Q: What surface does this antibody Fv cover?

A: It covers a patch of human bone morphogenetic protein 3 where a helical stretch bearing two tryptophans and several acidic residues meets strands with aromatic and charged side chains.

Q: Here is the target: QWIEPRNCARRYLKVDFADIGWSEWIISPKSFDAYYCSGACQFPMPKSLKPSNHATIQSIVRAVGVVPGIPEPCCVPEKMSSLSILFFDENKNVVLKVYPNMTVESCACR

And the starting design: VH: QVQLVQSGAEVKKPGASVKVSCKASGYTLELAVVNWMRQAPGQGLEWMGWILKFLDTTTYADKFQGRVTFTLDTSISTAYMELSRLRSDDTAVYYCARSYRRRDDGKKRSIWGQGTLVTVSS VL: DVVMTQSPLSLPVTLGQPASISCRSSQSNDNEYGLTFLHWYLQKPGQSPQLLIYEVSNRASGVPDRFSGSGSGTDFTLKISRVEAEDVGVYYCMQVIYGLPTFGQGTKLEIK

Predicted complex (target, then binder):
Amino acid sequence: QWIEPRNCARRYLKVDFADIGWSEWIISPKSFDAYYCSGACQFPMPKSLKPSNHATIQSIVRAVGVVPGIPEPCCVPEKMSSLSILFFDENKNVVLKVYPNMTVESCACR
Amino acid sequence: QVQLVQSGAEVKKPGASVKVSCKASGYTLELAVVNWMRQAPGQGLEWMGWILKFLDTTTYADKFQGRVTFTLDTSISTAYMELSRLRSDDTAVYYCARSYRRRDDGKKRSIWGQGTLVTVSS
Amino acid sequence: DVVMTQSPLSLPVTLGQPASISCRSSQSNDNEYGLTFLHWYLQKPGQSPQLLIYEVSNRASGVPDRFSGSGSGTDFTLKISRVEAEDVGVYYCMQVIYGLPTFGQGTKLEIK
Repeated sequence: QWIEPRNCARRYLKVDFADIGWSEWIISPKSFDAYYCSGACQFPMPKSLKPSNHATIQSIVRAVGVVPGIPEPCCVPEKMSSLSILFFDENKNVVLKVYPNMTVESCACR
Repeated sequence: QVQLVQSGAEVKKPGASVKVSCKASGYTLELAVVNWMRQAPGQGLEWMGWILKFLDTTTYADKFQGRVTFTLDTSISTAYMELSRLRSDDTAVYYCARSYRRRDDGKKRSIWGQGTLVTVSS
Repeated sequence: DVVMTQSPLSLPVTLGQPASISCRSSQSNDNEYGLTFLHWYLQKPGQSPQLLIYEVSNRASGVPDRFSGSGSGTDFTLKISRVEAEDVGVYYCMQVIYGLPTFGQGTKLEIK
């Protein structure tokens, strides 16, 4: 029996710094919403999956079946954003540092 | 099995440097906060600093500022502590340890290396 | 700098009896920007330290429930309800204030 796969989408993931062992040096935030991408990029791919032209062609070639072993396109982060982390330096000064690519904003089939 | 395995004992003369290695197996050190501590013979524990390679963030305890350097080689999952201008009172067992994780398996929540004895004598 | 003071420094205990170790911080934990974590470690003879209690009162996995931690502010306590032979060693409190760990001097627990 075939189980219908979920489409490529952004899924919720909250990261608590204590769970990964970073909490003792971070003032703020205590946690953040990182999200992740998962799901199928199946033929036919609707525009809502944001496929690249390459992914669309790959999906068609796979569905037609003339070339064996072609995989589905991958569900991956498309747009990401930064996280600002507040912490103390060696001199007990408060430092704000911006770390890029910490949060997934959107996913796409590629 | 998650482990931290440190390099062997060393004997050094005053003024020299020592570099202690701390190799992880079963996980990557890049994402861990790696602490370094030492314990002089018959004495208590003393924190030296920590490194988090993923975010390029390092803190050295004031006492060791200017004499100690922490590095990490991600390709071999090994952290290093180098202490320079050694004195006889730097004789101690040196430990690496990963900071605790709240929701880890208990034995993995706080992991310490086995220690490295560094003896500084003329 | 923060100083963590343990009391007593030497603790001889009869098997099966309770034990209590005090840890005091030279600085209050309720500073406006501080993140405060207090942990207890046991270093058994010839071994590396191992975590007993994290964040004041939470037992690490595999630690018997005869161990408990409590406290707030500047005063913290580790209690052992019934001391067993395997509990011998040196107990350290450690607190992180301003992102900086500080260890107490240690309390040596012995069976008398």

How are mutations judged?

A: Each effect rests on a prediction model's assessment of the interface, so structures and outcomes are computed, not measured. HC and LC mark the binder's heavy and light chains, each numbered sequentially; unprefixed residues are the target's.

Q: What comes of HC Arg101→Tyr, LC Phe37→Tyr and LC Val96→Ile?

A: The modelled interface deteriorates. HC Arg101 rests against Asp19, whereas tyrosine only grazes that area. Both LC positions keep touching Glu24, and the isoleucine adds Trp25. Losing a positive charge near acids may hurt, but the pose also shifts.

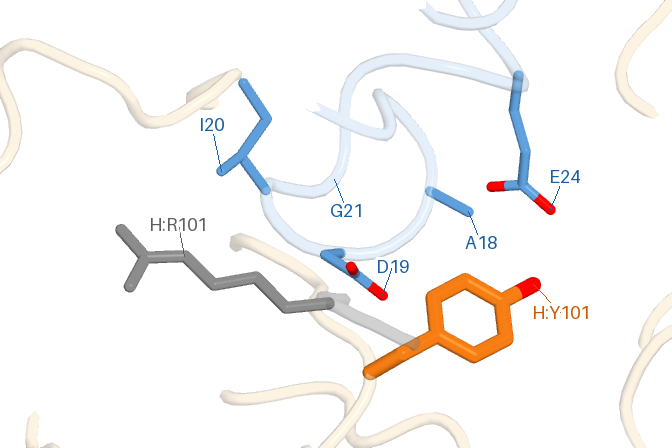
HC Arg101→Tyr, old side chain gray and new orange, with target residues including Ala18, Asp19 and Glu24 in blue. Here and below, any dashes link polar atoms that lie close in one sampled model; a bond that most other predictions lack is treated as absent in the text.

Q: And HC Thr57→Ile with HC Lys108→Met?

A: This scores below the starting design. HC position 57 trades a hydrogen bond to Tyr99 for nonpolar contact with Phe87, and the methionine brushes Glu24 where lysine had no stable partner. HC Leu52 and HC Leu55 both lose Trp25, a possible cost.

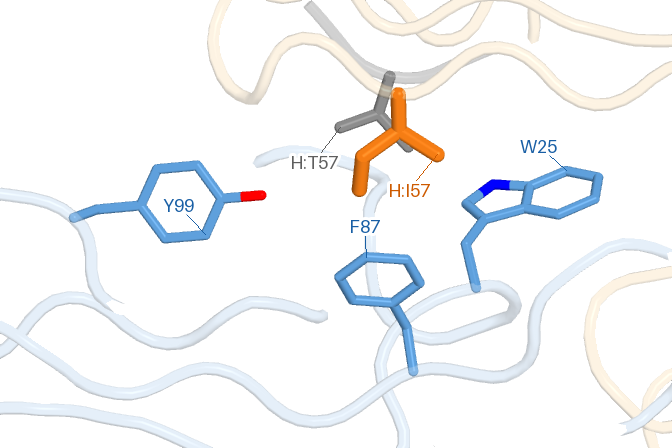
HC Thr57→Ile with the target's Trp25, Phe87 and Tyr99.

Q: What about HC Thr59→Arg with HC Arg101→Val?

A: The pair is predicted to boost binding and becomes the current lead. HC Thr59 touches only Glu90; the longer arginine also reaches Asp89 and hydrogen-bonds to the Phe88 backbone. Its charge plausibly suits those two acids. The valine retains contact with Asp19.

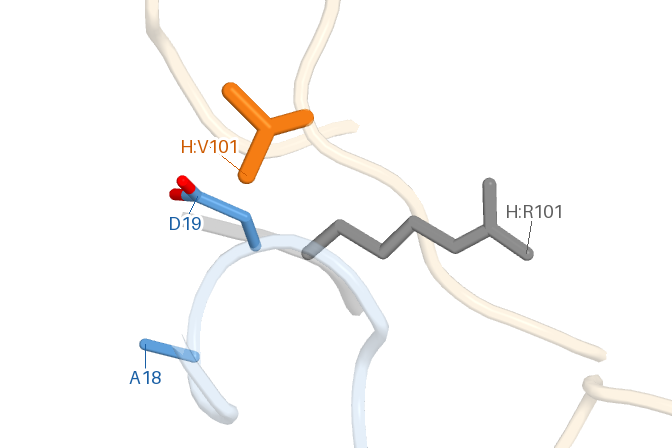
HC Arg101→Val by Ala18 and Asp19, with the old binder overlaid on the new pose.

Q: How do HC Leu52→Gln, HC Thr57→Arg and LC Leu35→Ile fare?

A: They make a poorer predicted binder. The glutamine keeps Trp22 but loses Trp25, and LC position 35 exchanges Trp25, Ile26, Ile27 and Phe88 for Lys30. HC Arg57, replacing a threonine that now only skims Tyr99, reaches Trp25 and Phe87 and bonds to the Phe88 backbone. HC Arg59 loses that bond, so the arginines may compete.

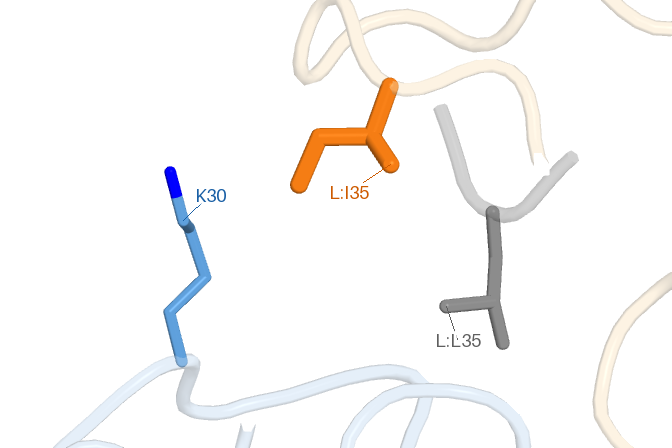
LC Leu35→Ile by Lys30, with the old binder overlaid on the new pose.

Q: What follows from HC Arg59→Thr and LC Pro101→Lys?

A: This step is predicted to diminish binding. The lysine forms a salt bridge with Glu24 where proline had no lasting contact, but the threonine loses the Phe88 backbone bond and only grazes Glu90. The new ion pair apparently does not compensate.

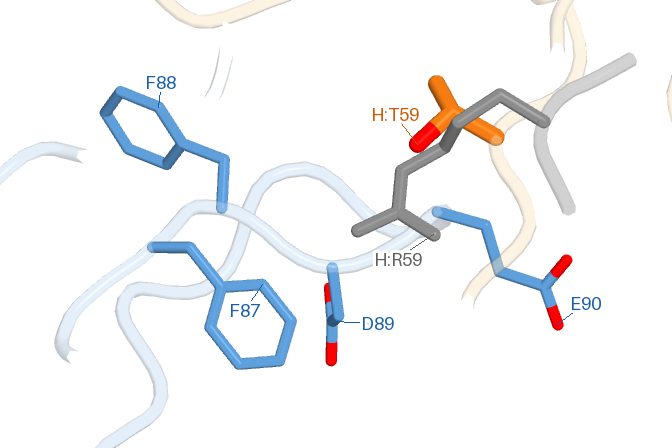
HC Arg59→Thr with Phe88, Asp89 and Glu90.

Q: Suppose HC Arg59→Thr comes with HC Thr57→Ile and HC Tyr100→Gly?

A: That is predicted to be tolerated, leaving the current lead in place. The Phe88 bond disappears, while isoleucine replaces a faint Tyr99 contact with packing against Trp25 and Phe87. Glycine edges toward Ala18, Ile20 and Gly21, which tyrosine did not engage. Gains and losses may cancel in the shifted pose.

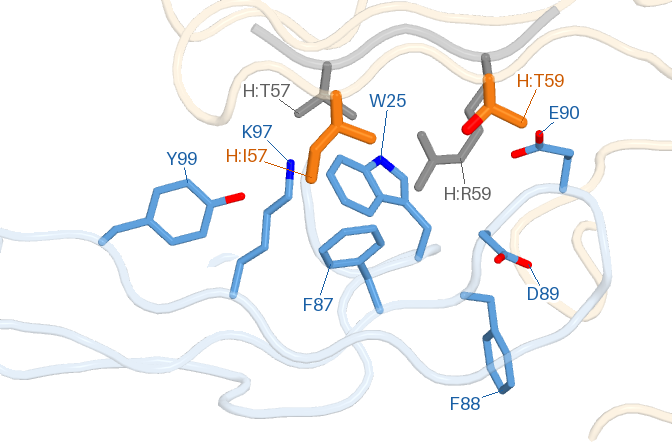
HC Arg59→Thr and HC Thr57→Ile with Trp25, Phe87, Phe88 and Glu90.

Q: And HC Leu52→Gln, HC Thr57→Glu and LC Leu35→Lys?

A: They score about level with the current lead and are not kept. The glutamine loses Trp25, and the lysine gives up leucine's hydrophobic contacts, merely brushing Ala18. HC Glu57 may offset this by lying against Trp25 and Phe87 and forming a salt bridge with Lys97.

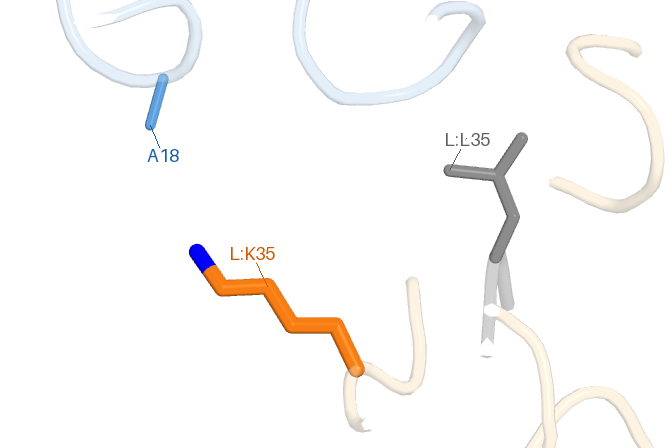
LC Leu35→Lys by Ala18, with the old binder overlaid on the new pose.

Q: What do HC Leu55→Val and HC Arg59→Lys do?

A: They are predicted to be damaging. Valine touches the same Trp22, Trp25 and Tyr99 as leucine. Lysine preserves the Phe88 bond but loses Asp89 and Glu90. Either arginine's broader charged group or leucine's extra reach could matter.

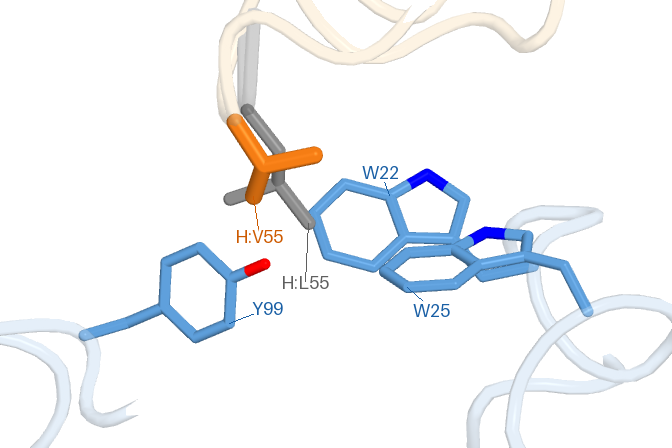
HC Leu55→Val with Trp22, Trp25 and Tyr99.

Q: How about HC Leu31→Tyr, HC Leu52→Trp and LC Tyr98→Leu?

A: The modelled interface deteriorates sharply. HC position 31 loses its backbone hydrogen bond to Trp22, and LC position 98 keeps Phe88 but loses Lys92. The new tryptophan adds Ile26, yet the pose moves, HC Leu55 leaves both target tryptophans, and HC Arg59 loses its Phe88 bond. The larger rings may crowd this region.

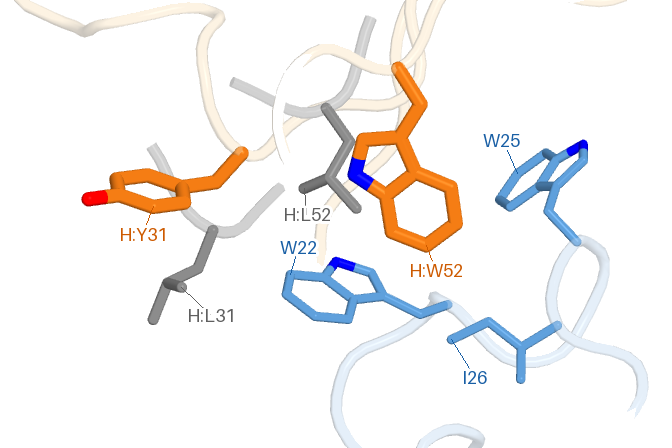
HC Leu52→Trp and HC Leu31→Tyr with Trp22, Trp25 and Ile26.

Q: And HC Arg59→Thr with HC Arg109→Glu?

A: This is a far poorer predicted binder. Threonine retains only Glu90, the pose shifts, and HC Lys108 loses a salt bridge with Glu24. HC position 109 has no stable target contact either way, so any effect there is presumably indirect, perhaps through making the binder less positive against an acidic surface.

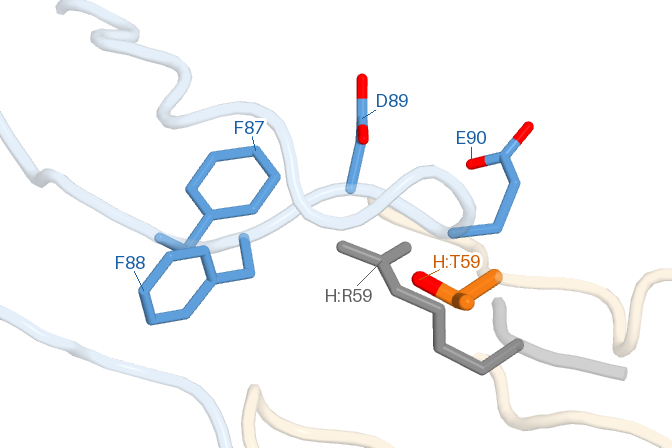
HC Arg59→Thr beside the target stretch from Phe87 to Glu90.

Q: What happens with HC Tyr100→Gly, LC Phe37→Tyr and LC Leu100→Arg?

A: The design scores slightly above the current lead and replaces it. The glycine gains light contact with Ala18 and Gly21, LC position 37 stays against Glu24, and the arginine skims Glu90 as well as Lys92. HC Arg102 gains a backbone-to-backbone hydrogen bond with Asp19, possibly because glycine lets the loop settle differently.

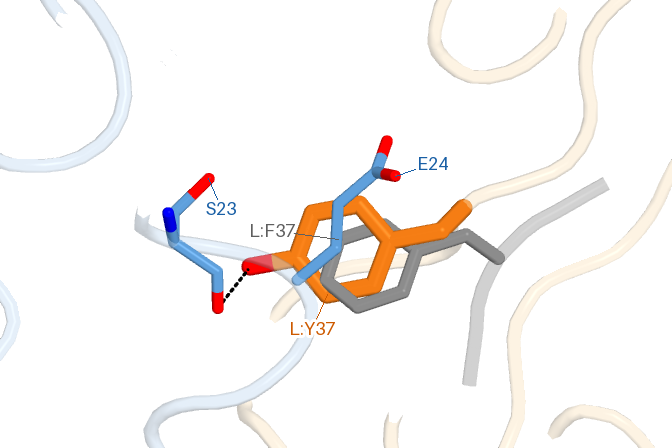
LC Phe37→Tyr with Ser23 and Glu24.

Q: What of HC Phe54→Tyr and LC Glu32→Phe?

A: Together they are predicted to diminish binding. Either ring at HC position 54 meets Trp22, and LC Phe32 grazes Ile27 and Val94 where glutamate had no regular partner. Elsewhere HC Val101 loses Ile20 and HC Arg102 loses Asp19, which may matter more.

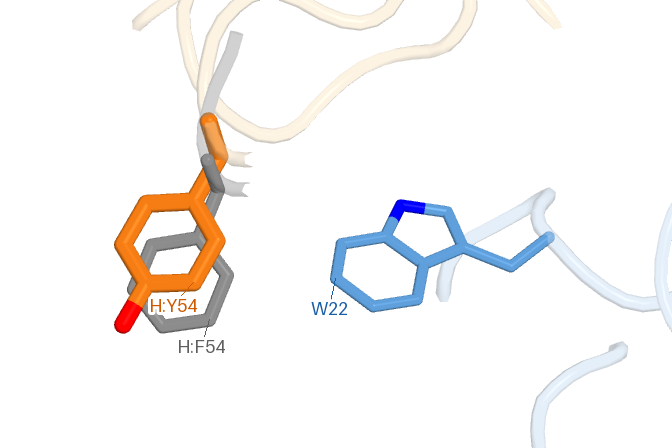
HC Phe54→Tyr with Trp22.

Q: How does HC Arg59→Thr do alongside LC Tyr37→Phe?

A: Predicted binding is essentially unchanged, and the current lead stays. Threonine gives up all of arginine's contacts, while phenylalanine still meets Glu24. New packing of HC Leu31 against Trp22 and HC Phe54 against the target's Met102 may compensate.

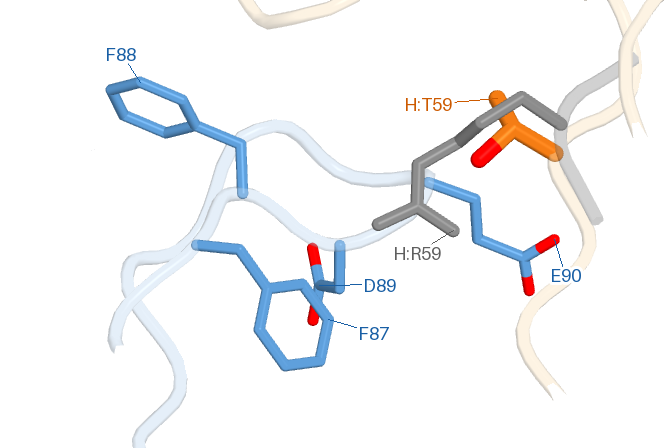
HC Arg59→Thr with Phe87, Phe88, Asp89 and Glu90.

Q: And HC Leu52→Gln alongside LC Tyr37→Phe?

A: This step is predicted to be tolerated but is not carried forward. Glutamine again keeps Trp22 and loses Trp25, which HC Thr57 now touches, perhaps filling in. Contact with Glu24 persists, suggesting that the LC Tyr37 hydroxyl adds little.

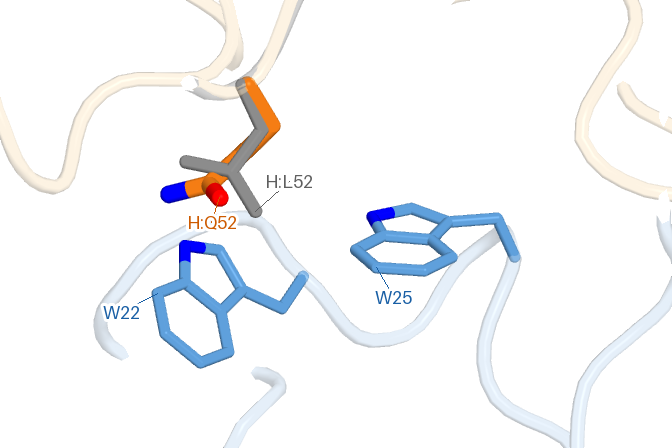
HC Leu52→Gln with Trp22 and Trp25.

Q: What about HC Thr57→Ile with HC Val101→Arg?

A: The pair is predicted to be advantageous and joins the current lead. Isoleucine swaps a marginal Tyr99 contact for hydrophobic packing against Trp25. Arginine keeps valine's Ile20 contact and adds Asp19. Neighbouring HC Arg102 gains a salt bridge with Asp16 and moves its backbone bond from Asp19 to Ala18. Packing and charge could both contribute.

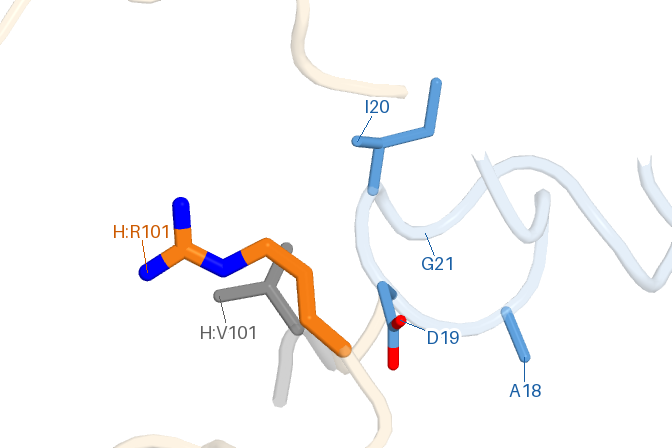
HC Val101→Arg with Ala18, Asp19, Ile20 and Gly21.

Q: Which design is best overall?

A: That one, which scores far above the start and has a confidently predicted interface. It carries HC Thr57→Ile, HC Thr59→Arg, HC Tyr100→Gly, LC Phe37→Tyr and LC Leu100→Arg, with HC Arg101 restored: VH: QVQLVQSGAEVKKPGASVKVSCKASGYTLELAVVNWMRQAPGQGLEWMGWILKFLDITRYADKFQGRVTFTLDTSISTAYMELSRLRSDDTAVYYCARSGRRRDDGKKRSIWGQGTLVTVSS VL: DVVMTQSPLSLPVTLGQPASISCRSSQSNDNEYGLTYLHWYLQKPGQSPQLLIYEVSNRASGVPDRFSGSGSGTDFTLKISRVEAEDVGVYYCMQVIYGRPTFGQGTKLEIK

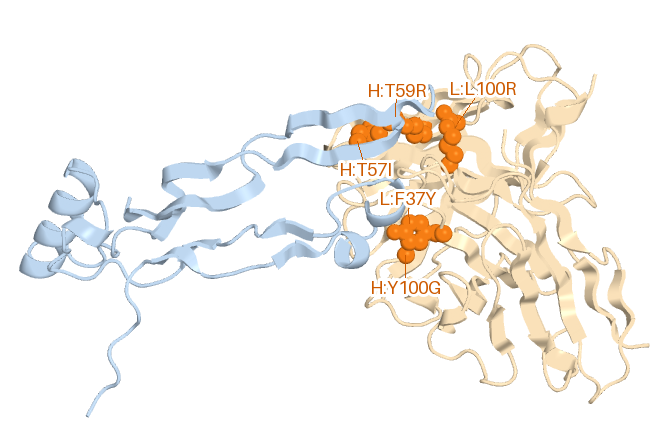
The whole final complex, target pale blue and binder pale orange, with side chains that differ from the start as orange spheres.

Q: So what does this target want from a binder?

A: Every step combines mutations, so individual roles are inferred. The predictions favor a hydrophobic cover over Trp22 and Trp25, built from HC Trp50, HC Leu52, HC Phe54, HC Leu55 and HC Ile57, with a backbone bond from HC Leu31. The isoleucine depends on context, appearing in poorer, level and better designs.

They also favor arginines by the acidic patches: HC Arg101 and HC Arg102 around Asp16 and Asp19, and HC Arg59 by Asp89 and Glu90, although some combinations tolerate its loss. LC His39 hydrogen-bonds to Glu24 beside an aromatic ring at LC position 37, and LC Tyr98 covers Phe88 and Lys92.

The predictions disfavor combinations that put bulky rings at both HC positions 31 and 52, place a second arginine at HC position 57, or remove HC Arg59 while reversing the charge at HC position 109.